Minibinder variants against holo-[acyl-carrier-protein] synthase

The target is holo-[acyl-carrier-protein] synthase from Pseudomonadota, the enzyme that attaches phosphopantetheine to acyl carrier protein. The site is mostly helical, with a hydrophobic patch bordered by arginines.

Target sequence: MIVGIGTDIASIPRIEAAWKRTGDRFARRILTDAEYAVFEQRSFSPAYLATRFAAKEAASKAFGTGIGKVSFQEMEITNLESGAPVMTFSGAAEVLQMEKGIQHIHISLSDEKEFAQAFVIFES

Starting binder, 92 residues: SPELEEKLLDMGFSVVIMILMSGVPRSEKLRAARRFWRVLKENVGKVESLKSLKELAEIVKFLKDEFPELAEQFQELIEILERRIRENERNQ

This is the structural model for those sequences.
């Protein structure tokens, strides 16, 4: 059963401008340490940062709890060998995942020109 | 103290993140920005690190551009922060 759905579109130039103006701490508030290592490996790709921002905002919408209940640091996106993205939760986000009976997290990420898009489905 | 500076930076960056979120009403963004302004104004004299002063100045400049309602308040903080940066650079 689908128990949550969220989508988000982020402006890549807007994310890049915020990052370049305010610096490393901006990116580190969006990305986990593991994701930051990938960000660095991808030559600090603004599209990478923006897709993770969009994915984590979409997941927050799918929880339906607003921003203060879960942190972007409690969400981590990795890739399977196929390249398919996988999202996992820790901390308060993991507790909420358990409370809502979420057994499967489905995500799809895309970027085109100036926009990064994410789609998140929670399944019991 | 380094703990205070870290808390101020965390608060400021949280507002920057919130501004970029499409799911947050502008009224909530404005309230968060006003709260950050109040806290920073009360504590700016306690910020000692040149790196923290520079990071806070960039955050405040970002917020000023985003919130015309608070432009005078943020401009006042920018002037304080930039004075403190200049003083720090002269003492190096």
């Amino acid at each position: 059963m689908i128990v949550g759905i969220g989508t988000d579109i982020a402006s890549i130039p807007r994310i890049e401008a915020a990052w370049k103006r305010t610096g490393d701490r901006f990116a580190r508030r969006i990305l986990t340490d593991a994701e930051y290592a990938v960000f660095e490996q991808r030559s600090f790709s603004p599209a990478y940062l923006a897709t993770r921002f969009a994915a984590k905002e979409a997941a927050s919408k799918a929880f339906g709890t607003g921003i203060g209940k879960v942190s972007f640091q409690e969400m981590e996106i990795t890739n399977l060998e196929s390249g398919a993205p996988v999202m996992t939760f820790s901390g308060a986000a993991e507790v909420l995942q358990m409370e809502k009976g979420i057994q499967h997290i489905h995500i799809s990420l895309s970027d085109e020109k100036e926009f990064a898009q994410a789609f998140v489905i929670f399944e019991s | 103290s380094p703990e205070l500076e870290e808390k101020l930076l965390d608060m400021g960056f949280s507002v920057v993140i919130m501004i970029l979120m499409s799911g947050v009403p502008r009224s909530e963004k404005l309230r968060a920005a006003r709260r950050f302004w109040r806290v920073l104004k009360e504590n700016v004299g306690k910020v000692e690190s040149l790196k923290s002063l520079k990071e806070l100045a960039e955050i405040v400049k970002f917020l000023k551009d985003e919130f015309p309602e608070l432009a005078e308040q943020f401009q006042e903080l920018i002037e304080i922060l930039e004075r403190r940066i200049r003083e720090n650079e002269r003492n190096q």

The binder meets this site with helix 1, the loop after it, and helix 3. Each variant is made from the working design, the best so far, and mutated positions always belong to the binder. All structures and binding outcomes here are computed, not measured.

1. Asp10 to Leu and Glu58 to Tyr. Asp10 in helix 1 forms a salt bridge with target Arg29, while Glu58 in helix 3 grazes target Arg21 and Thr22. Affinity is estimated to be far lower than the working design's. Tyr58 rests against Arg21, but Leu10 hardly reaches Arg29, and binder Phe13 and Ile17 lose some packing. The lost charge pair may contribute, though neither mutation is isolated.

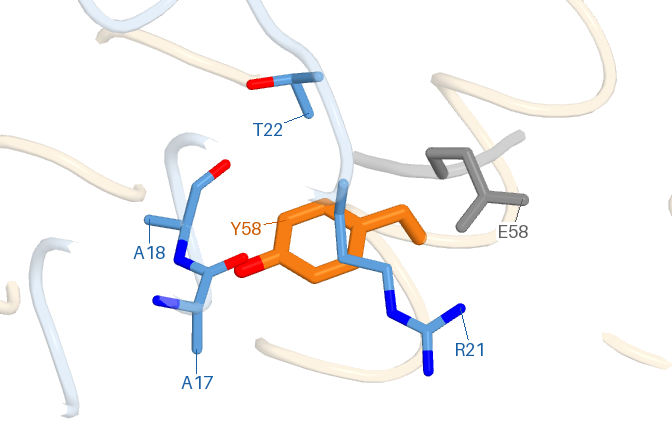
Glu58 to Tyr near target Arg21 and Thr22, with the old side chain gray, the new one orange and target residues blue. Throughout, dashed lines are the polar contacts of just the one model drawn; only those that persist from model to model count as bonds in the text.

2. Glu6 to Tyr and Glu66 to Ile. Glu6 in helix 1 pairs with target Arg25, and Glu66 in helix 3 with target Arg14. With these mutations in place, the binder is predicted to underperform the working design. Neither replacement holds a steady contact, and binder Lys29 now sits near Arg14. Lost attraction and added repulsion are plausible causes.

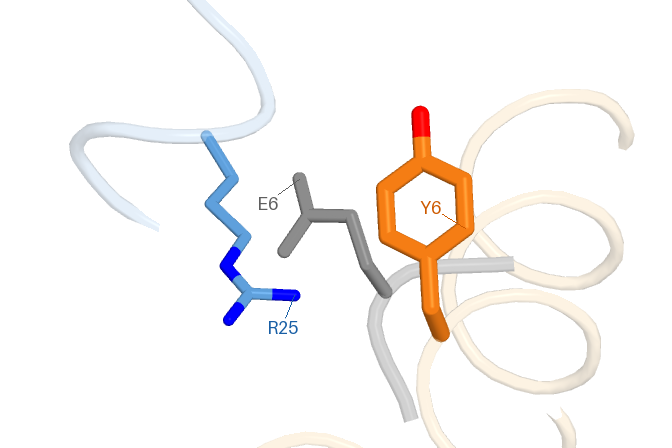
Glu6 to Tyr beside target Arg25.

3. Gly23 to Ala. This loop residue hydrogen-bonds through its backbone to target Glu57. Set against the working design, the variant is expected to bind about equally. The bond persists, so a methyl group seems tolerated, but the working design keeps Gly23.

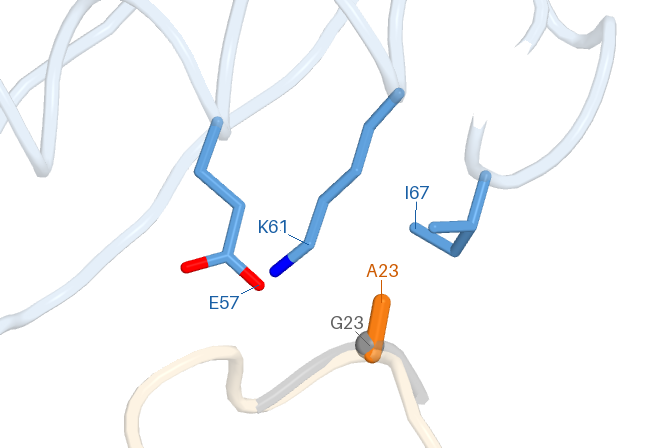
Gly23 to Ala with target Glu57, Lys61 and Ile67.

4. Ile19 to Phe and Leu20 to His, both in helix 1. Ile19 skims target Arg14, while Leu20 nestles among target Arg14, Ile15, Phe26 and Phe53. Relative to the working design, the pair makes a far poorer predicted binder. Phe19 stays peripheral, and His20 loses Phe26. A polar ring probably suits this hydrophobic patch badly, although Phe19 may share the blame.

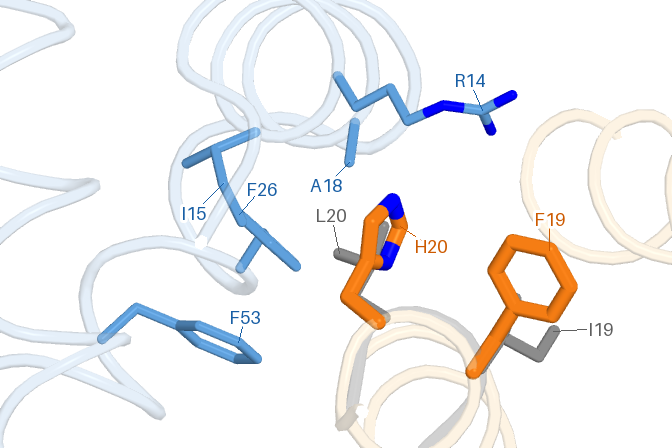
Leu20 to His and Ile19 to Phe with target Arg14, Ile15, Phe26 and Phe53.

5. Leu20 to Gly removes the side chain from that same patch. The modelled result is worse binding. Gly20 only brushes target Phe53, and the binder loop loses its backbone bonds to target Glu57. The leucine's nonpolar bulk likely helps seat this end of helix 1.

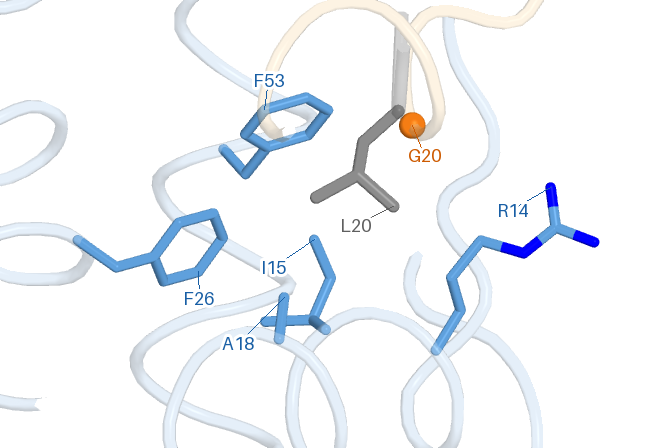
Leu20 to Gly with target Arg14, Ile15, Phe26 and Phe53.

6. Glu6 to Gln and Asp10 to Gln. The original acids form salt bridges with target Arg25 and Arg29, respectively. Estimated affinity falls below that of the working design. Both glutamines make only glancing contact with those arginines. Since glutamine is still polar, the result suggests that negative charge matters at one or both positions.

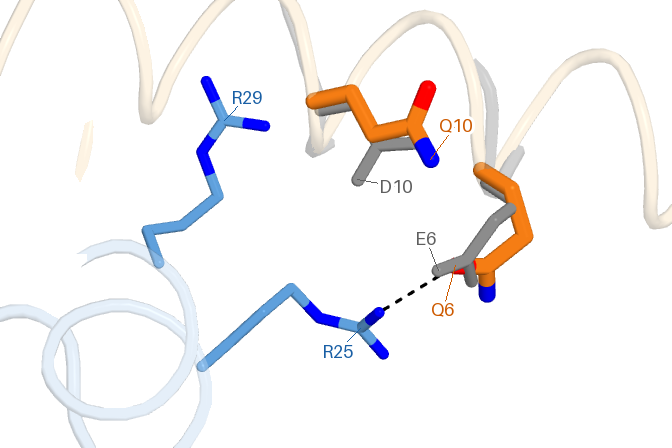
Glu6 to Gln and Asp10 to Gln opposite target Arg25 and Arg29.

7. Gly23 to Tyr and Phe62 to Asp. The Gly23 backbone bonds to target Glu57, and Phe62 in helix 3 lies against target Ala18 and Arg21. Carrying both, the binder is predicted to fall far short of the working design. Tyr23 contacts target Glu57, Lys61 and Ile67 without the backbone bond, while Asp62 forms a salt bridge with Arg21 but leaves Ala18. The new contacts apparently cannot replace the old, though the cost cannot be assigned to either mutation.

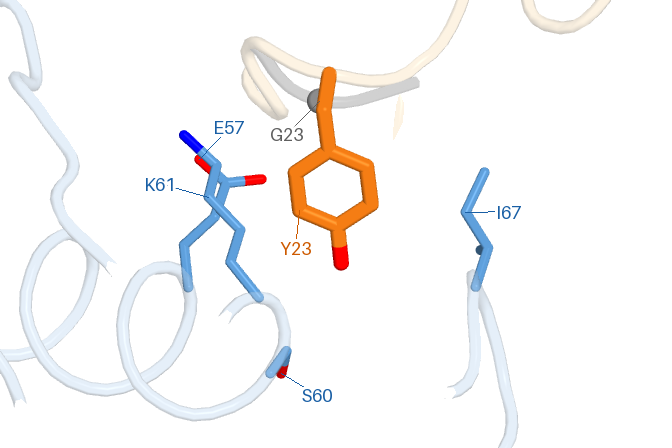
Gly23 to Tyr with target Glu57, Ser60, Lys61 and Ile67.

8. Ser22 to Tyr. The loop serine hydrogen-bonds to target Asp8, Glu57 and Lys61. Variant versus working design: computed binding is about the same. Tyr22 trades those bonds for packing against target Ile9, which may compensate. The working design keeps Ser22.

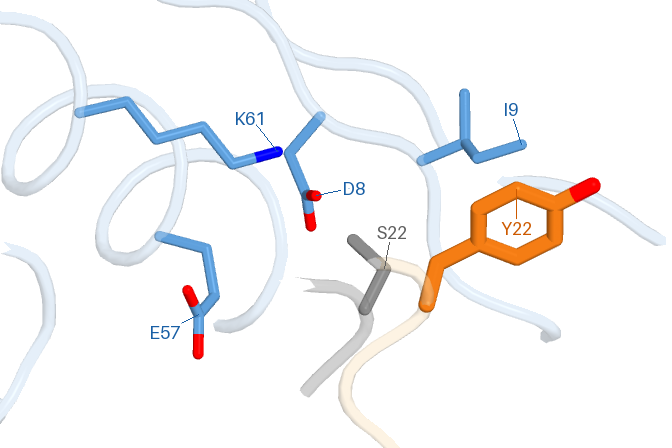
Ser22 to Tyr with target Asp8, Ile9, Glu57 and Lys61.

9. Val16 to Lys and Leu20 to Gly. Both original helix 1 residues touch target Phe26, with Leu20 also covering the adjoining patch. Together the mutations make a much poorer predicted binder than the working design. The variant cannot be placed reliably on the target, so its contacts are unknown. The drop exceeds that for Gly20 alone, suggesting that lysine adds a penalty near this hydrophobic, arginine-rimmed surface.

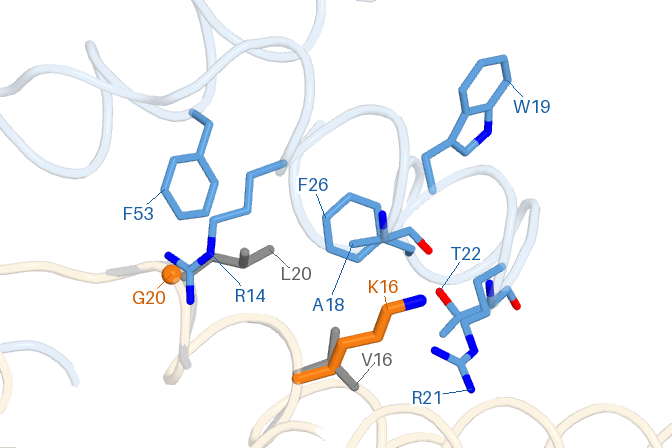
Leu20 to Gly and Val16 to Lys, overlaid on the earlier design's pose, near target Arg14, Phe26 and Phe53.

10. Glu58 to Gly. The helix 3 glutamate makes only marginal contact with target Arg21 and Thr22. Here the prediction is better binding, and Gly58 enters the working design. Gly58 remains marginal, but binder Ile59 now meets Thr22, while binder Ile17 loses target Ile30. Removing the side chain may let helix 3 settle more snugly.

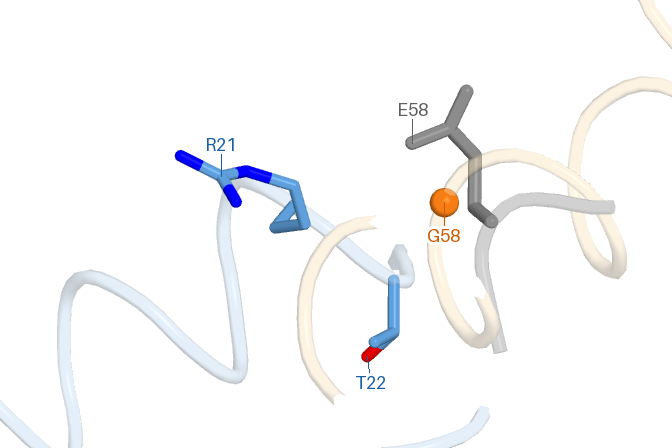
Glu58 to Gly beside target Arg21 and Thr22.

11. Glu6 to Ala and Leu20 to Tyr. Glu6 pairs with target Arg25, and Leu20 occupies the hydrophobic patch. Affinity is estimated to be far below that of the new working design. Ala6 has no lasting contact, while Tyr20 keeps the leucine's partners, adds target Ala18 and hydrogen-bonds to the target Arg14 backbone. The missing salt bridge, an oversized ring, or both could be responsible.

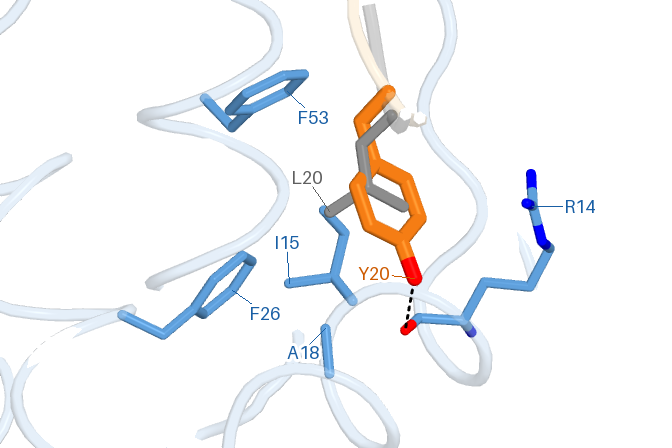
Leu20 to Tyr with target Arg14, Ile15, Ala18, Phe26 and Phe53.

12. Leu20 to Trp. The leucine contacts target Arg14, Ile15, Phe26 and Phe53. With tryptophan in place, the binder is predicted to trail the working design by a wide margin. Trp20 retains those partners and adds target Ala18, so the contacts alone do not explain the loss. The patch may fit leucine's shape better than a large, rigid ring.

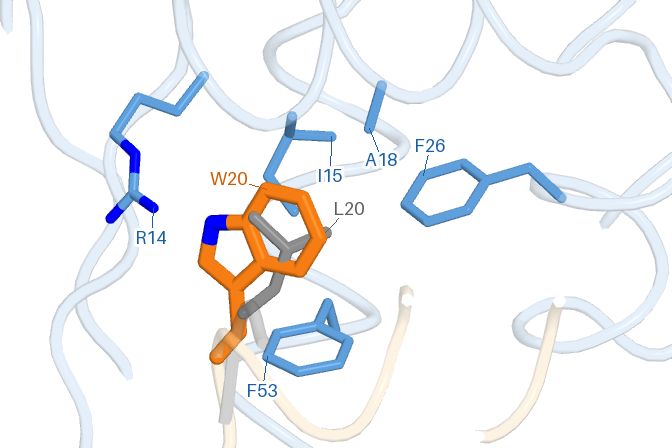
Leu20 to Trp with target Arg14, Ile15, Ala18, Phe26 and Phe53.

13. Ile19 to Trp and Phe62 to Trp. Ile19 grazes target Arg14, and Phe62 currently rests on target Ala17 and Ala18. Compared with the working design, the variant is expected to bind more weakly. Trp19 stays peripheral, while Trp62 contacts target Ala18, Arg21 and Thr22 but leaves Ala17. The larger ring may sit less well there, but its effect is not isolated.

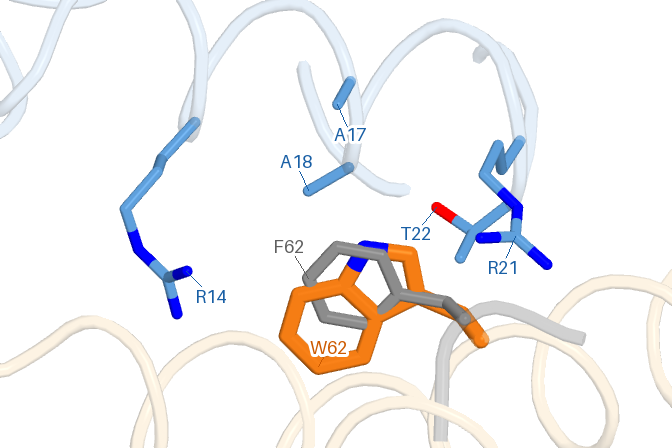
Phe62 to Trp with target Ala17, Ala18, Arg21 and Thr22.

14. Phe13 to Met and Glu66 to Gln. Phe13 in helix 1 lies among target Thr22, Arg25, Phe26 and Arg29, and Glu66 pairs with target Arg14. Relative to the working design, these mutations make a better predicted binder, and both carry forward. Met13 keeps the same partners, and Gln66 gives up the salt bridge. Binder Ile17 regains target Ile30, and the binder Ile19 backbone bonds to Arg14. Flexible methionine may ease the seating of helix 1, though either mutation could supply the gain.

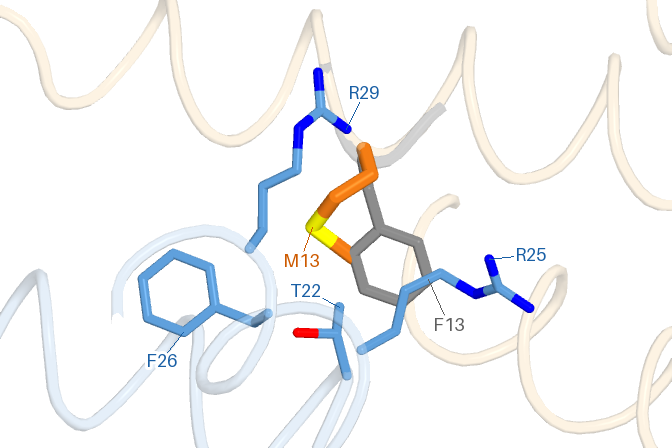
Phe13 to Met with target Thr22, Arg25, Phe26 and Arg29.

15. Asp65 to Glu. This helix 3 aspartate forms a salt bridge with target Arg21. Modelled binding comes out about the same, so Asp65 stays. Glu65 preserves the bridge, suggesting that either length of acid can reach the flexible arginine.

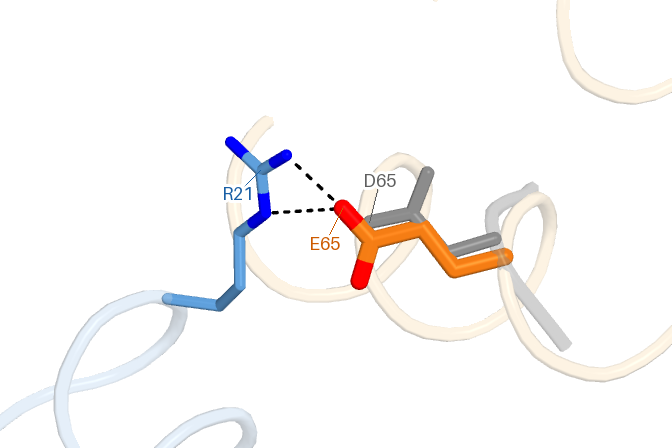
Asp65 to Glu beside target Arg21.

16. Ile17 to Trp. In helix 1, Ile17 fits against target Phe26, Arg29, Ile30 and Phe72. The variant's estimated affinity is far lower than the working design's. Trp17 loses Phe26 while keeping the others, probably because its ring is too bulky to sit as isoleucine does.

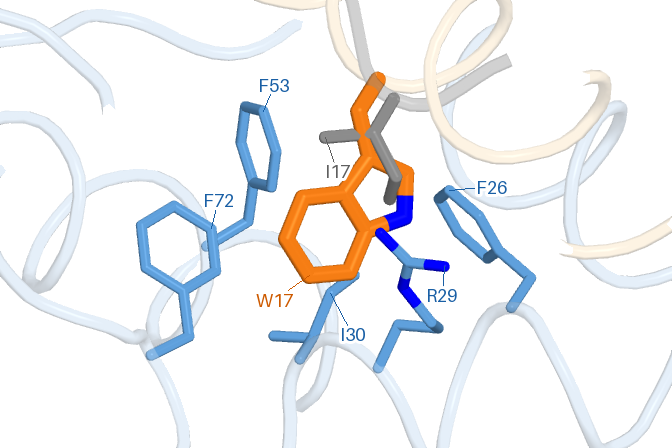
Ile17 to Trp with target Phe26, Arg29, Ile30 and Phe72.

The best design overall carries Phe13 to Met, Glu58 to Gly and Glu66 to Gln. It is predicted to bind far better than the start, with a confidently modelled interface.

Final sequence: SPELEEKLLDMGMSVVIMILMSGVPRSEKLRAARRFWRVLKENVGKVESLKSLKELAGIVKFLKDQFPELAEQFQELIEILERRIRENERNQ

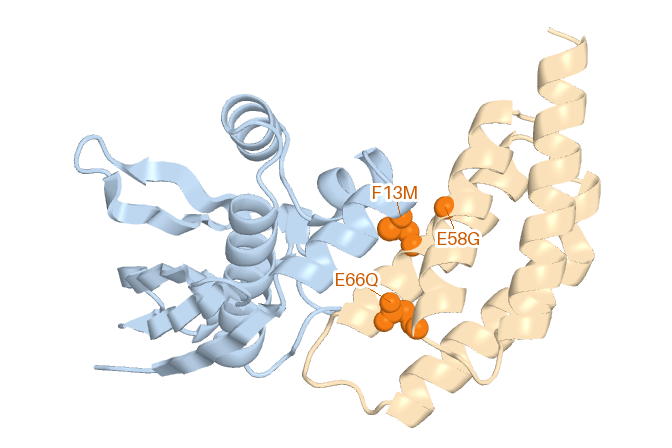
The final complex, with the target pale blue, the binder pale orange and side chains that differ from the start as orange spheres.

For this target, the predictions favor moderately sized nonpolar side chains along binder helix 1. Met13, Val16, Ile17 and Leu20 surround target Phe26, and Leu20 also reaches target Phe53. Around that core they favor acids facing arginines: binder Glu6 and Asp10 toward target Arg25 and Arg29, and Asp or Glu at binder position 65 toward target Arg21. The acid at position 66 appears dispensable, at least alongside Met13.

On binder helix 3, the preferred combination is glycine at 58 and phenylalanine at 62, while the loop tolerates Tyr22 or Ala23. The predictions argue against tryptophan at 17 or 20, removing the Leu20 side chain, and neutralizing Glu6 and Asp10 together. Paired mutations also suggest avoiding polar or charged residues in the hydrophobic core.